The target is the CRISPR type III-A associated protein Csm2, from Bacteria candidate phyla.

Target sequence: MENEEIISGIREKDLETLRYYTEKAFGKIFEGKEKAKQRLIYDFLNYIKTDSRDSFLNQLLKILNTRIDDEDVKNLARLINTFNVKYDTTENFSKIAYTIIMSIMAIEEGGE

Starting binder sequence: SEEDKRESIQLKKRLFQEFEREVKEIVRDAKRTGDIEERNRRENELVEKTHRKHVEIIREFQRR

The predicted pose of the binder on its target:
Amino acid sequence: MENEEIISGIREKDLETLRYYTEKAFGKIFEGKEKAKQRLIYDFLNYIKTDSRDSFLNQLLKILNTRIDDEDVKNLARLINTFNVKYDTTENFSKIAYTIIMSIMAIEEGGE
Amino acid sequence: SEEDKRESIQLKKRLFQEFEREVKEIVRDAKRTGDIEERNRRENELVEKTHRKHVEIIREFQRR
């Protein structure tokens, strides 16, 4: 009860780390590429419509691979892989996916 | 049914639109106040709330 790890099934610190690394990696990937960012946000809607975790995960990893030689991008890819094992349930994946897309949306608002 | 499938998709689309709107509000408030801990708290709450609403939509249409 003293630690926050059970509140959502995911440790709050892990969600904070995910947001941090998502912003760092995608901030670089989407620098000057607003259309690509909006396309990923739109593709997340398709994940919501179909409830297909593999669809969103595949799109996300595809984008990360375009810059995989960047250390921040590598760090995010490693973190996602770690969390896919650590939090291997449909419920936890949903929360991880929403956290990632929220952080990407926040990058857009940070520019305005 | 096809009607149920279309209604479910429309509800999920509205859920995502609300989610996007609330994310923008949290970011705007955080820029104004500089309160990172409050931003983190609101972000965690938003994800949890949105996930629960998403599950509610799925369960509602499974019952039909």
């Amino acid at each position: 009860m003293e630690n926050e790890e059970i509140i959502s099934g995911i440790r709050e610190k892990d969600l904070e780390t995910l947001r941090y690394y998502t912003e760092k990696a995608f901030g670089k990937i989407f620098e000057g590429k607003e259309k690509a960012k909006q396309r990923l946000i739109y593709d997340f809607l398709n994940y919501i419509k179909t409830d297909s975790r593999d669809s969103f995960l595949n799109q996300l990893l595809k984008i990360l691979n375009t810059r995989i030689d960047d250390e921040d991008v590598k760090n995010l890819a490693r973190l996602i892989n770690t969390f896919n094992v650590k939090y291997d349930t449909t419920e936890n994946f949903s929360k991880i996916a929403y956290t990632i897309i929220m952080s990407i949306m926040a990058i857009e608002e940070g520019g305005e | 049914s096809e009607e149920d499938k279309r209604e479910s998709i429309q509800l999920k689309k509205r859920l995502f639109q609300e989610f996007e709107r609330e994310v923008k509000e949290i970011v705007r408030d955080a820029k104004r106040t500089g309160d990172i801990e409050e931003r983190n708290r609101r972000e965690n709450e938003l994800v949890e709330k949105t996930h629960r609403k998403h599950v509610e939509i799925i369960r509602e249409f499974q019952r039909r």

Nothing here is measured in a laboratory: every structure is computed, and every effect on binding is a prediction.

## Round 1

Changing glutamate 20 to lysine, in the binder's first helix, is predicted to make the binder tighter than the starting design. Both side chains rest against target Met105, so the local contact does not explain the gain. Elsewhere, binder Lys12 gains a hydrogen bond to the backbone of target Ile48, which may help, although binder Phe16 and Phe19 lose contact with target Met105. The variant becomes the baseline.

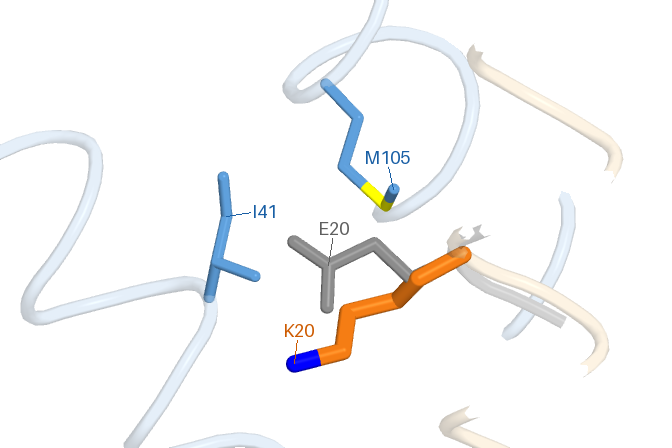
Glutamate 20 to lysine near target Ile41 and Met105, with the old side chain gray, the new one orange and target residues blue. Dashes in these pictures mark polar contacts in a single prediction; a bond that most other predictions lack is treated as absent in the text.

## Round 2

Substituting lysine 31 to tyrosine, glutamate 43 to serine and leucine 46 to glutamate makes essentially no difference to predicted binding. The binder gives up salt bridges from Lys31 to target Glu108 and from Glu43 to target Arg19, but also removes a negative charge from beside target Glu23. Binder Ser43 still meets target Met102, which Leu46 only grazed. Losses and gains may cancel, and the baseline stays.

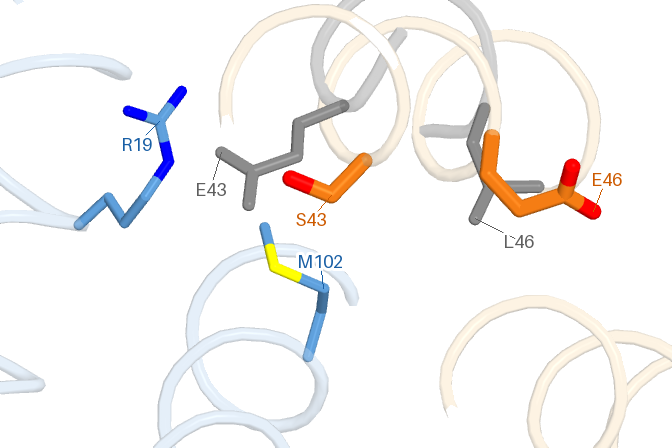
Glutamate 43 to serine and leucine 46 to glutamate, with target Arg19 and Met102.

## Round 3

Lysine 12 to asparagine, phenylalanine 19 to isoleucine and arginine 39 to isoleucine, against the baseline: far weaker in prediction. No reliable bound arrangement emerges. In the baseline, binder Lys12 pairs with target Asp51, Arg39 pairs with target Glu23, and Phe19 lies against target Tyr98, Ile101 and Met102. Two charges and an aromatic ring go at once, so their effects cannot be separated. The variant is dropped.

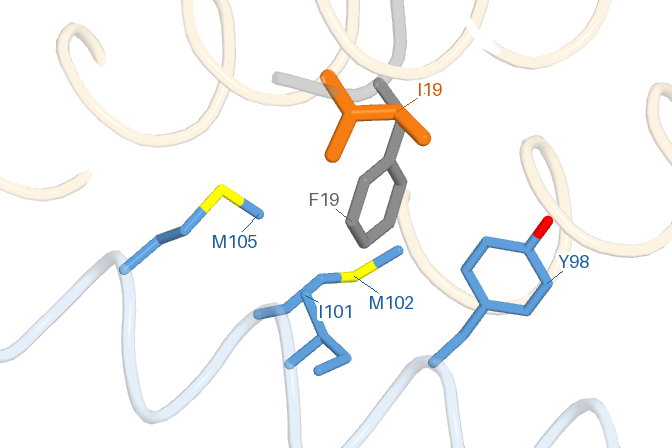
Phenylalanine 19 to isoleucine, with target Tyr98, Ile101, Met102 and Met105.

## Round 4

Together, lysine 24 to glutamine, glutamate 43 to glycine and valine 55 to methionine give a tighter predicted binder. In the second helix, the longer Met55 keeps valine's contact with target Glu91 and also reaches target Thr90. Binder Gly43 gives up the salt bridge to target Arg19 but ends the likely repulsion from target Glu23, while binder Asn40 settles against that arginine. Position 24 has no lasting target contact in either form. No substitution can be credited alone, and all three enter the baseline.

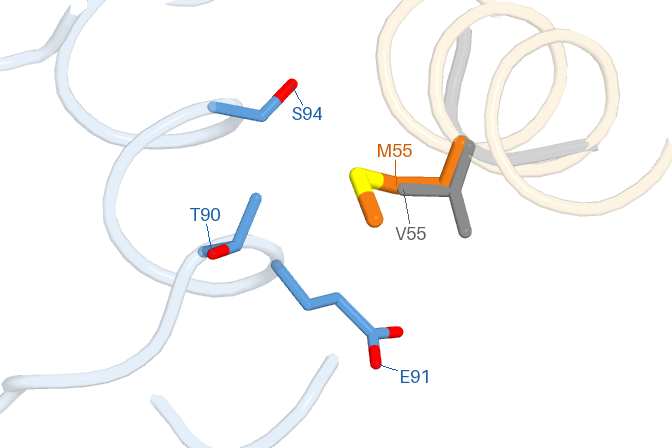
Valine 55 to methionine, with target Thr90, Glu91 and Ser94.

## Round 5

Changing lysine 13 to leucine, threonine 50 to proline and arginine 52 to histidine severely impairs predicted binding. The contacts show little reason: binder Leu13 gains packing against target Lys49, Pro50 still meets target Tyr98, and position 52 stays out of the interface. Proline cannot donate a backbone hydrogen bond, so it may distort the second helix. The baseline is kept.

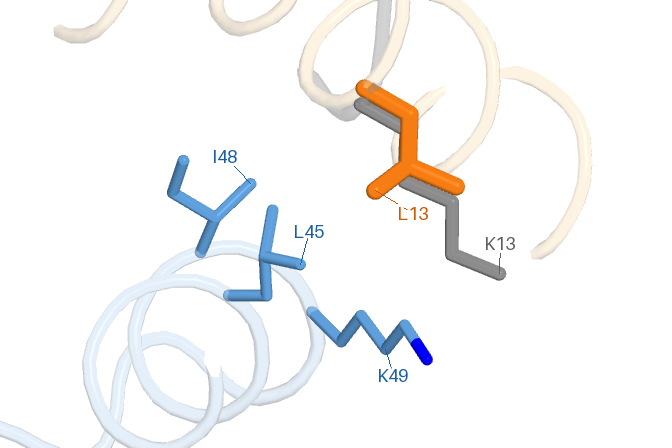
Lysine 13 to leucine, with target Leu45, Ile48 and Lys49.

## Round 6

Leucine 15 to phenylalanine, phenylalanine 16 to methionine and arginine 39 to lysine, compared with the baseline: much weaker modelled binding. Binder Phe15 leans on target Tyr98, Met16 meets target Leu45 where the ring met target Phe44, and Lys39 preserves the salt bridge to target Glu23. The binder shifts, parting its Ile9 from target Lys49 and its Lys12 from target Ile48. Rearranging the bulky side chains may unseat this end of the first helix. None is retained.

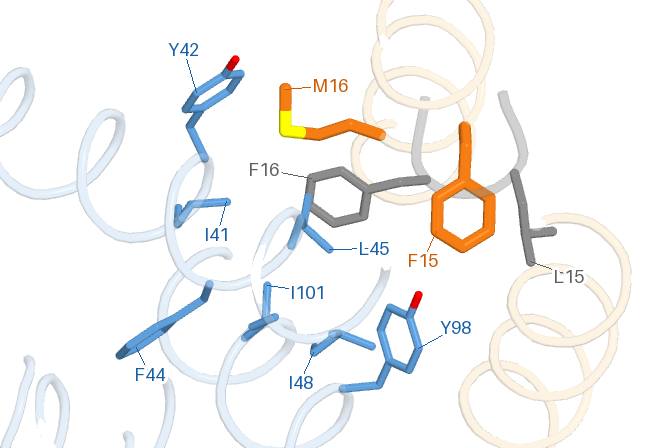
Phenylalanine 16 to methionine and leucine 15 to phenylalanine, with target Phe44, Leu45, Ile48 and Tyr98 among the residues drawn.

## Round 7

With lysine 13 to alanine, glycine 43 to serine and histidine 51 to tryptophan, the binder is predicted to be neither tighter nor looser. Binder His51 lay against target Glu91 and Lys95. The larger Trp51 extends to target Ile6, Ile7 and Ser8 and hydrogen-bonds to the backbone of target Glu91. Binder Ser43 meets target Met102, and position 13 remains marginal. The wider contact brings no net benefit, so the baseline stands.

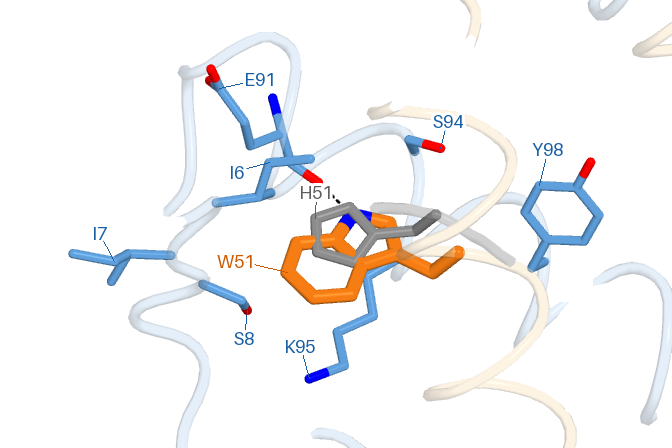
Histidine 51 to tryptophan, with target Ile6, Ile7, Ser8, Glu91, Ser94, Lys95 and Tyr98.

## Round 8

Substituting lysine 13 to isoleucine, arginine 39 to glutamate and valine 47 to isoleucine impairs predicted binding. Reversing the charge at binder position 39 removes the salt bridge to target Glu23, a plausible cost. Binder Ile47 keeps target Met102 but trades target Tyr98 for Thr99, and Ile13 makes only glancing contact. Binder His54 also loses its hydrogen bond to target Asp51. The variant is set aside.

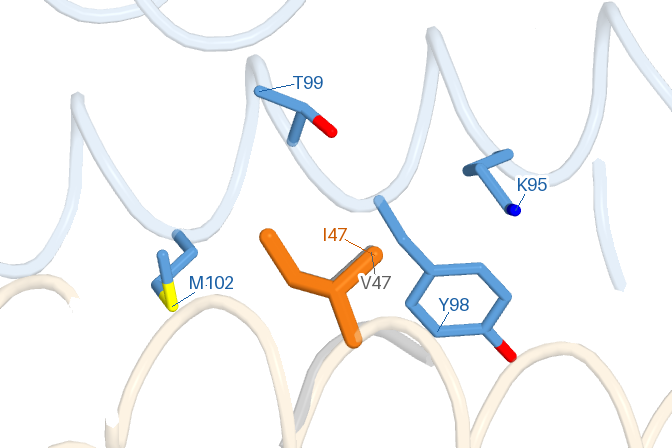
Valine 47 to isoleucine, with target Lys95, Tyr98, Thr99 and Met102.

## Round 9

Phenylalanine 16 to valine, arginine 39 to lysine and asparagine 44 to glutamate, against the baseline: far weaker in prediction. Binder Val16 touches target Leu45 rather than Phe44, and probably fills this hydrophobic patch poorly. Binder Lys39 misses target Glu23 this time. Binder Glu44 turns a hydrogen bond with target Arg19 into a salt bridge, but sits close to target Glu12 and Glu16, which may repel it. The baseline is unchanged.

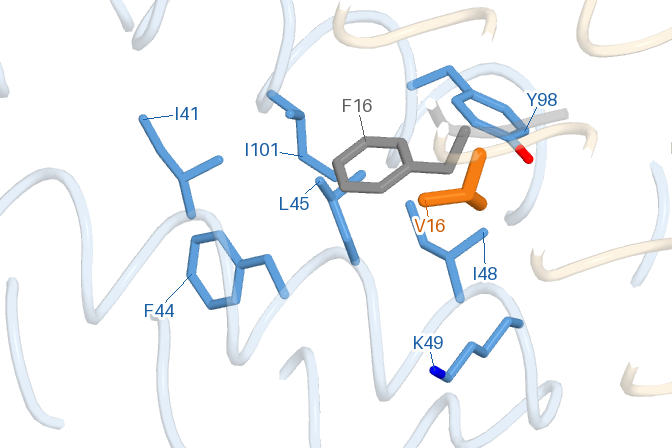
Phenylalanine 16 to valine, with target Ile41, Phe44, Leu45 and Ile48 among the residues drawn.

## Round 10

Changing phenylalanine 19 to asparagine, lysine 20 to valine and glutamate 48 to phenylalanine is predicted to make the binder much looser. Its position on the target becomes uncertain. A small polar residue replaces the ring that covered target Tyr98, Ile101 and Met102, the lysine against target Met105 is gone, and position 48 can no longer pair with target Lys95. Any of these could contribute, and none is kept.

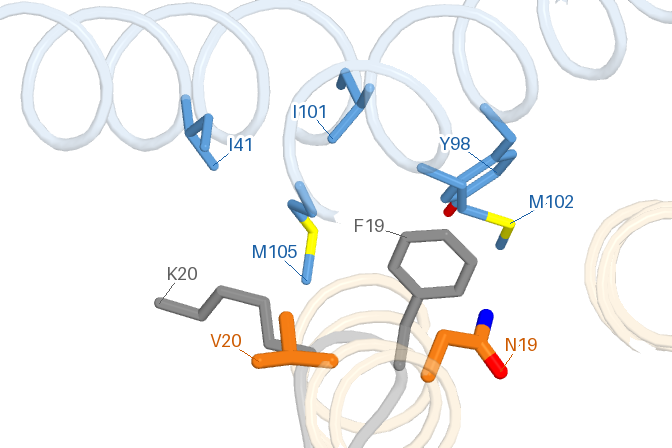
Phenylalanine 19 to asparagine and lysine 20 to valine, with target Ile41, Tyr98, Ile101, Met102 and Met105.

## Round 11

Histidine 51 to alanine, histidine 54 to phenylalanine and methionine 55 to valine together greatly impair predicted binding. Binder His54 hydrogen-bonded to target Asp51 and Tyr98. Phe54 sits among target Ile48, Ser94 and Tyr98 but can make neither bond, suggesting that the site needs polarity as well as bulk. Binder Ala51 loses target Glu91, while Val55 keeps the methionine's partners. The baseline remains.

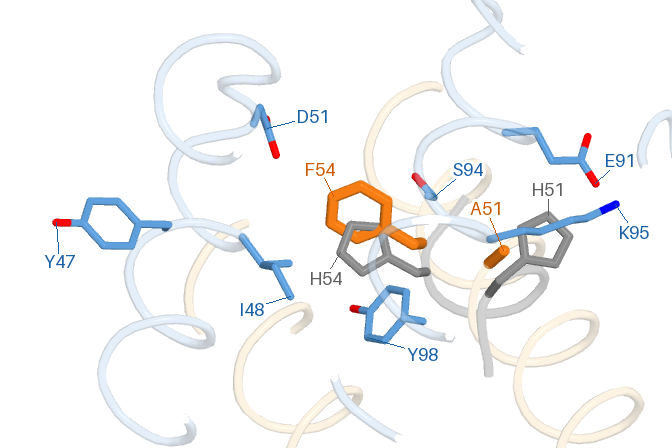
Histidine 54 to phenylalanine and histidine 51 to alanine, with target Ile48, Asp51, Glu91, Ser94 and Tyr98 among the residues drawn.

## Round 12

Lysine 12 to asparagine, valine 27 to methionine and arginine 59 to tryptophan, compared with the baseline: much weaker modelled binding. No dependable complex forms. Larger residues replace binder Val27, which rested on target Ala106, and Arg59, which brushed target Glu91. As in round 3, the loss of the binder's Lys12 salt bridge to target Asp51 is a suspect, though it is not isolated here. The variant is discarded.

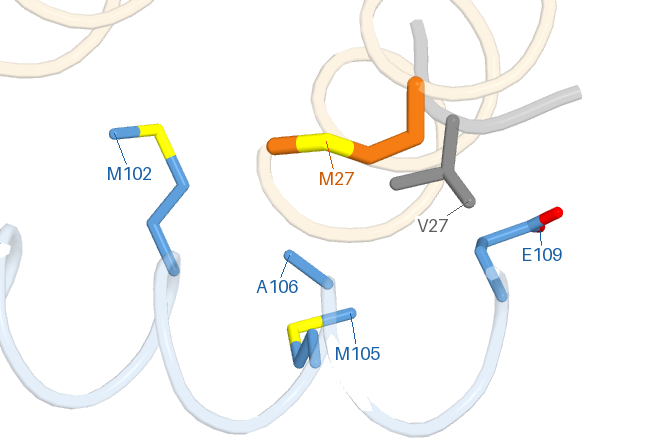
Valine 27 to methionine, with target Met102, Met105, Ala106 and Glu109.

## Round 13

Substituting phenylalanine 16 to tyrosine, phenylalanine 19 to tryptophan and arginine 39 to tyrosine gives a looser predicted binder. Both first-helix rings keep their partners, with Tyr16 adding target Leu45 and Trp19 adding target Met105. However, binder Tyr39 offers target Glu23 a hydrogen bond instead of a salt bridge, and binder Lys12 loses its bond to the target Ile48 backbone. The extra bulk may disturb these polar contacts. The baseline is retained.

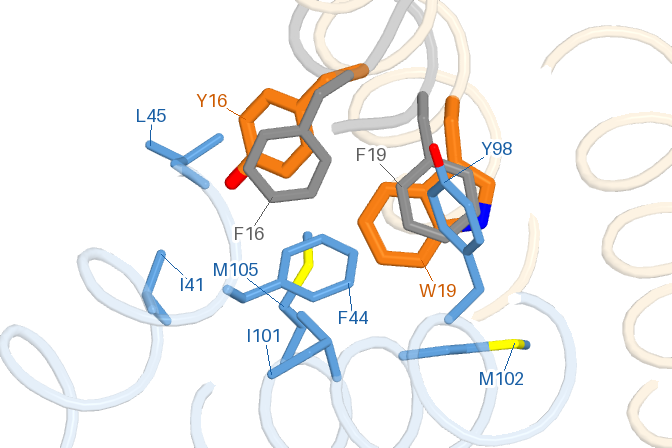
Phenylalanine 19 to tryptophan and phenylalanine 16 to tyrosine, with target Phe44, Leu45, Tyr98, Ile101, Met102 and Met105 among the residues drawn.

## Round 14

Changing phenylalanine 16 to aspartate, asparagine 40 to threonine and valine 47 to threonine sharply impairs predicted binding. Binder Asp16 finds polar partners in target Lys49 and Tyr98, but leaves target Phe44 and brings a charge into a hydrophobic patch, which is probably costly. Binder Thr40 loses target Arg19, Thr47 loses target Met102, and Lys12 detaches from target Ile48. Nothing is carried forward.

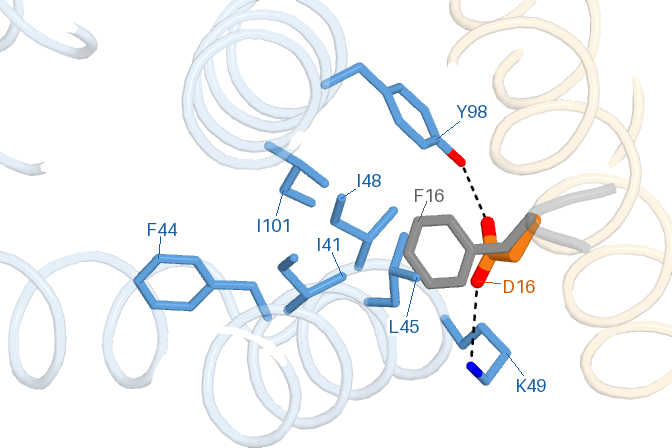
Phenylalanine 16 to aspartate, with target Phe44, Leu45, Ile48, Lys49 and Tyr98 among the residues drawn.

## Round 15

Asparagine 40 to tryptophan, against the baseline: weaker in prediction. Binder Asn40 lay against target Arg19 and hydrogen-bonded to it. Trp40 covers target Arg19 and Tyr20, but its hydrogen bond to the arginine now involves the backbone. A compact polar side chain seems to suit this charged area better than a large ring, and the asparagine stays.

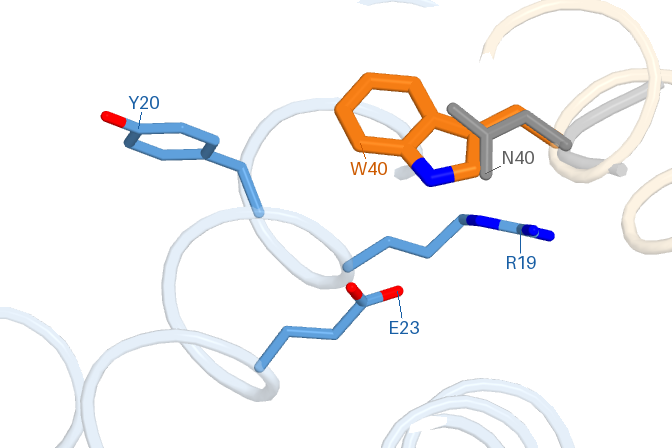
Asparagine 40 to tryptophan, with target Arg19, Tyr20 and Glu23.

## Round 16

Changing threonine 50 to serine is predicted to make the binder far looser. The substitution removes just one methyl group, and both residues lie against target Tyr98. Binder His51 and His54 even gain packing with target Ser94 and Ile48, respectively. The contacts do not account for so large a drop. The baseline holds.

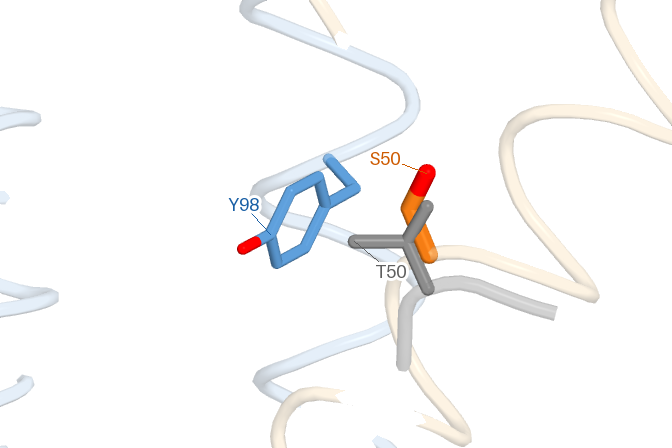
Threonine 50 to serine, with target Tyr98.

## Round 17

Lysine 12 to glutamate drastically impairs predicted binding. The binder no longer adopts a well-defined position. Its Lys12 lay along target Ile48, hydrogen-bonded to that residue's backbone and paired with target Asp51. Glutamate cannot donate that bond and would repel the aspartate. This lone substitution points to Lys12 as an anchor, consistent with rounds 3 and 12, and the lysine is kept.

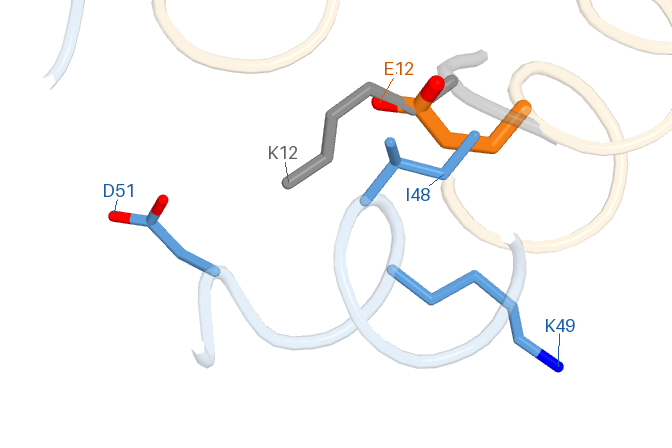
Lysine 12 to glutamate, with target Ile48, Lys49 and Asp51.

## Round 18

Valine 23 to glycine, asparagine 44 to aspartate and threonine 50 to serine, compared with the baseline: stronger modelled binding. Binder Asp44 turns the hydrogen bond with target Arg19 into a salt bridge, without the nearby like charges seen for glutamate in round 9. Gly23 largely withdraws from target Met102 and Met105, perhaps letting the first helix resettle, since binder Lys12 gains target Lys49 and Phe16 gains target Ile41. Binder Ser50 still meets target Tyr98, and the contrast with round 16 suggests that its effect depends on the accompanying substitutions. All three join the baseline.

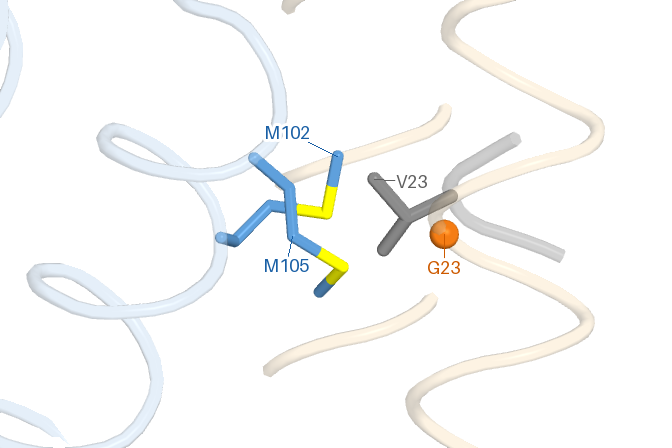
Valine 23 to glycine, with target Met102 and Met105.

## Round 19

With lysine 12 to serine, leucine 15 to tyrosine and phenylalanine 19 to lysine, the predicted binder is much looser. No trustworthy placement is found. Serine is uncharged and probably too short to reproduce the lysine's bonds to target Ile48, Lys49 and Asp51. A charge replaces the ring that sat among target Phe44, Tyr98, Ile101, Met102 and Met105. Binder Leu15 had only brushed target Tyr98, and the tyrosine's share is unknown. The baseline stays.

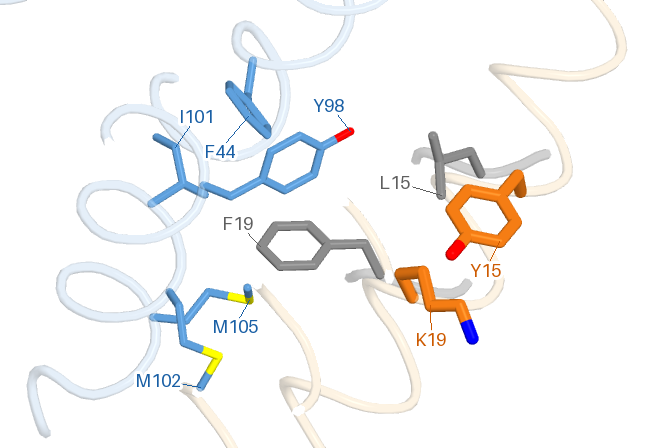
Phenylalanine 19 to lysine and leucine 15 to tyrosine, laid onto the baseline pose, with target Phe44, Tyr98, Ile101, Met102 and Met105.

## The final design

The best design is that of round 18, which also carries the substitutions from rounds 1 and 4. Its interface is modelled with confidence, and its predicted binding is far stronger than that of the start.

Final binder sequence: SEEDKRESIQLKKRLFQEFKREGQEIVRDAKRTGDIEERNRRGDELVEKSHRKHMEIIREFQRR

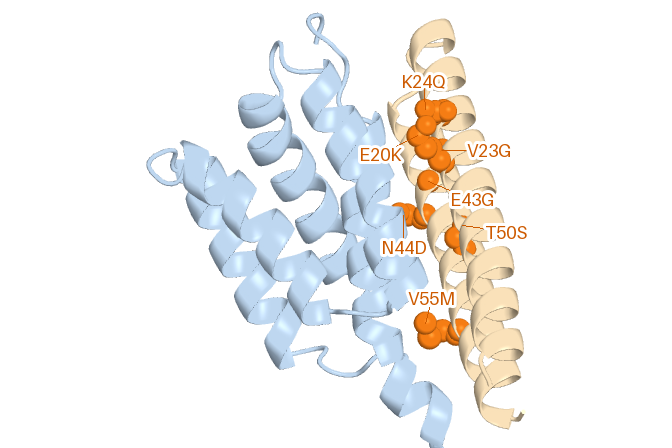
The final complex, with the target pale blue, the binder pale orange and the side chains that differ from the start as orange spheres.

## What the predictions favor

On the binder's first helix, the predictions favor lysine at 12, reaching target Asp51 and the backbone of target Ile48 and Lys49. They also favor phenylalanine at 16, against target Ile41, Phe44, Leu45 and Ile48, and at 19, against target Tyr98, Ile101, Met102 and Met105. Every variant altering these three positions fares worse, though only Lys12 is tested alone. Lysine is also preferred to glutamate at 20.

Polar side chains surround this hydrophobic center. Binder His54 hydrogen-bonds to target Asp51 and Tyr98, Arg39 pairs with target Glu23, Glu48 pairs with target Lys95, and Asn40 and Asp44 meet target Arg19. Binder Val47 and Met55 add packing against target Met102 and Glu91, respectively. Small residues are accepted at 23 and 43, and position 13 appears to contribute little.

The predictions argue against a negative charge at binder position 12 and a bulky ring at 40. Less directly, they disfavor small or charged residues at 16 and 19, a nonpolar ring at 54 and proline within the second helix. Larger side chains that merely add contacts bring no reliable gain, and serine at 50 is favored only in combination with Gly23 and Asp44.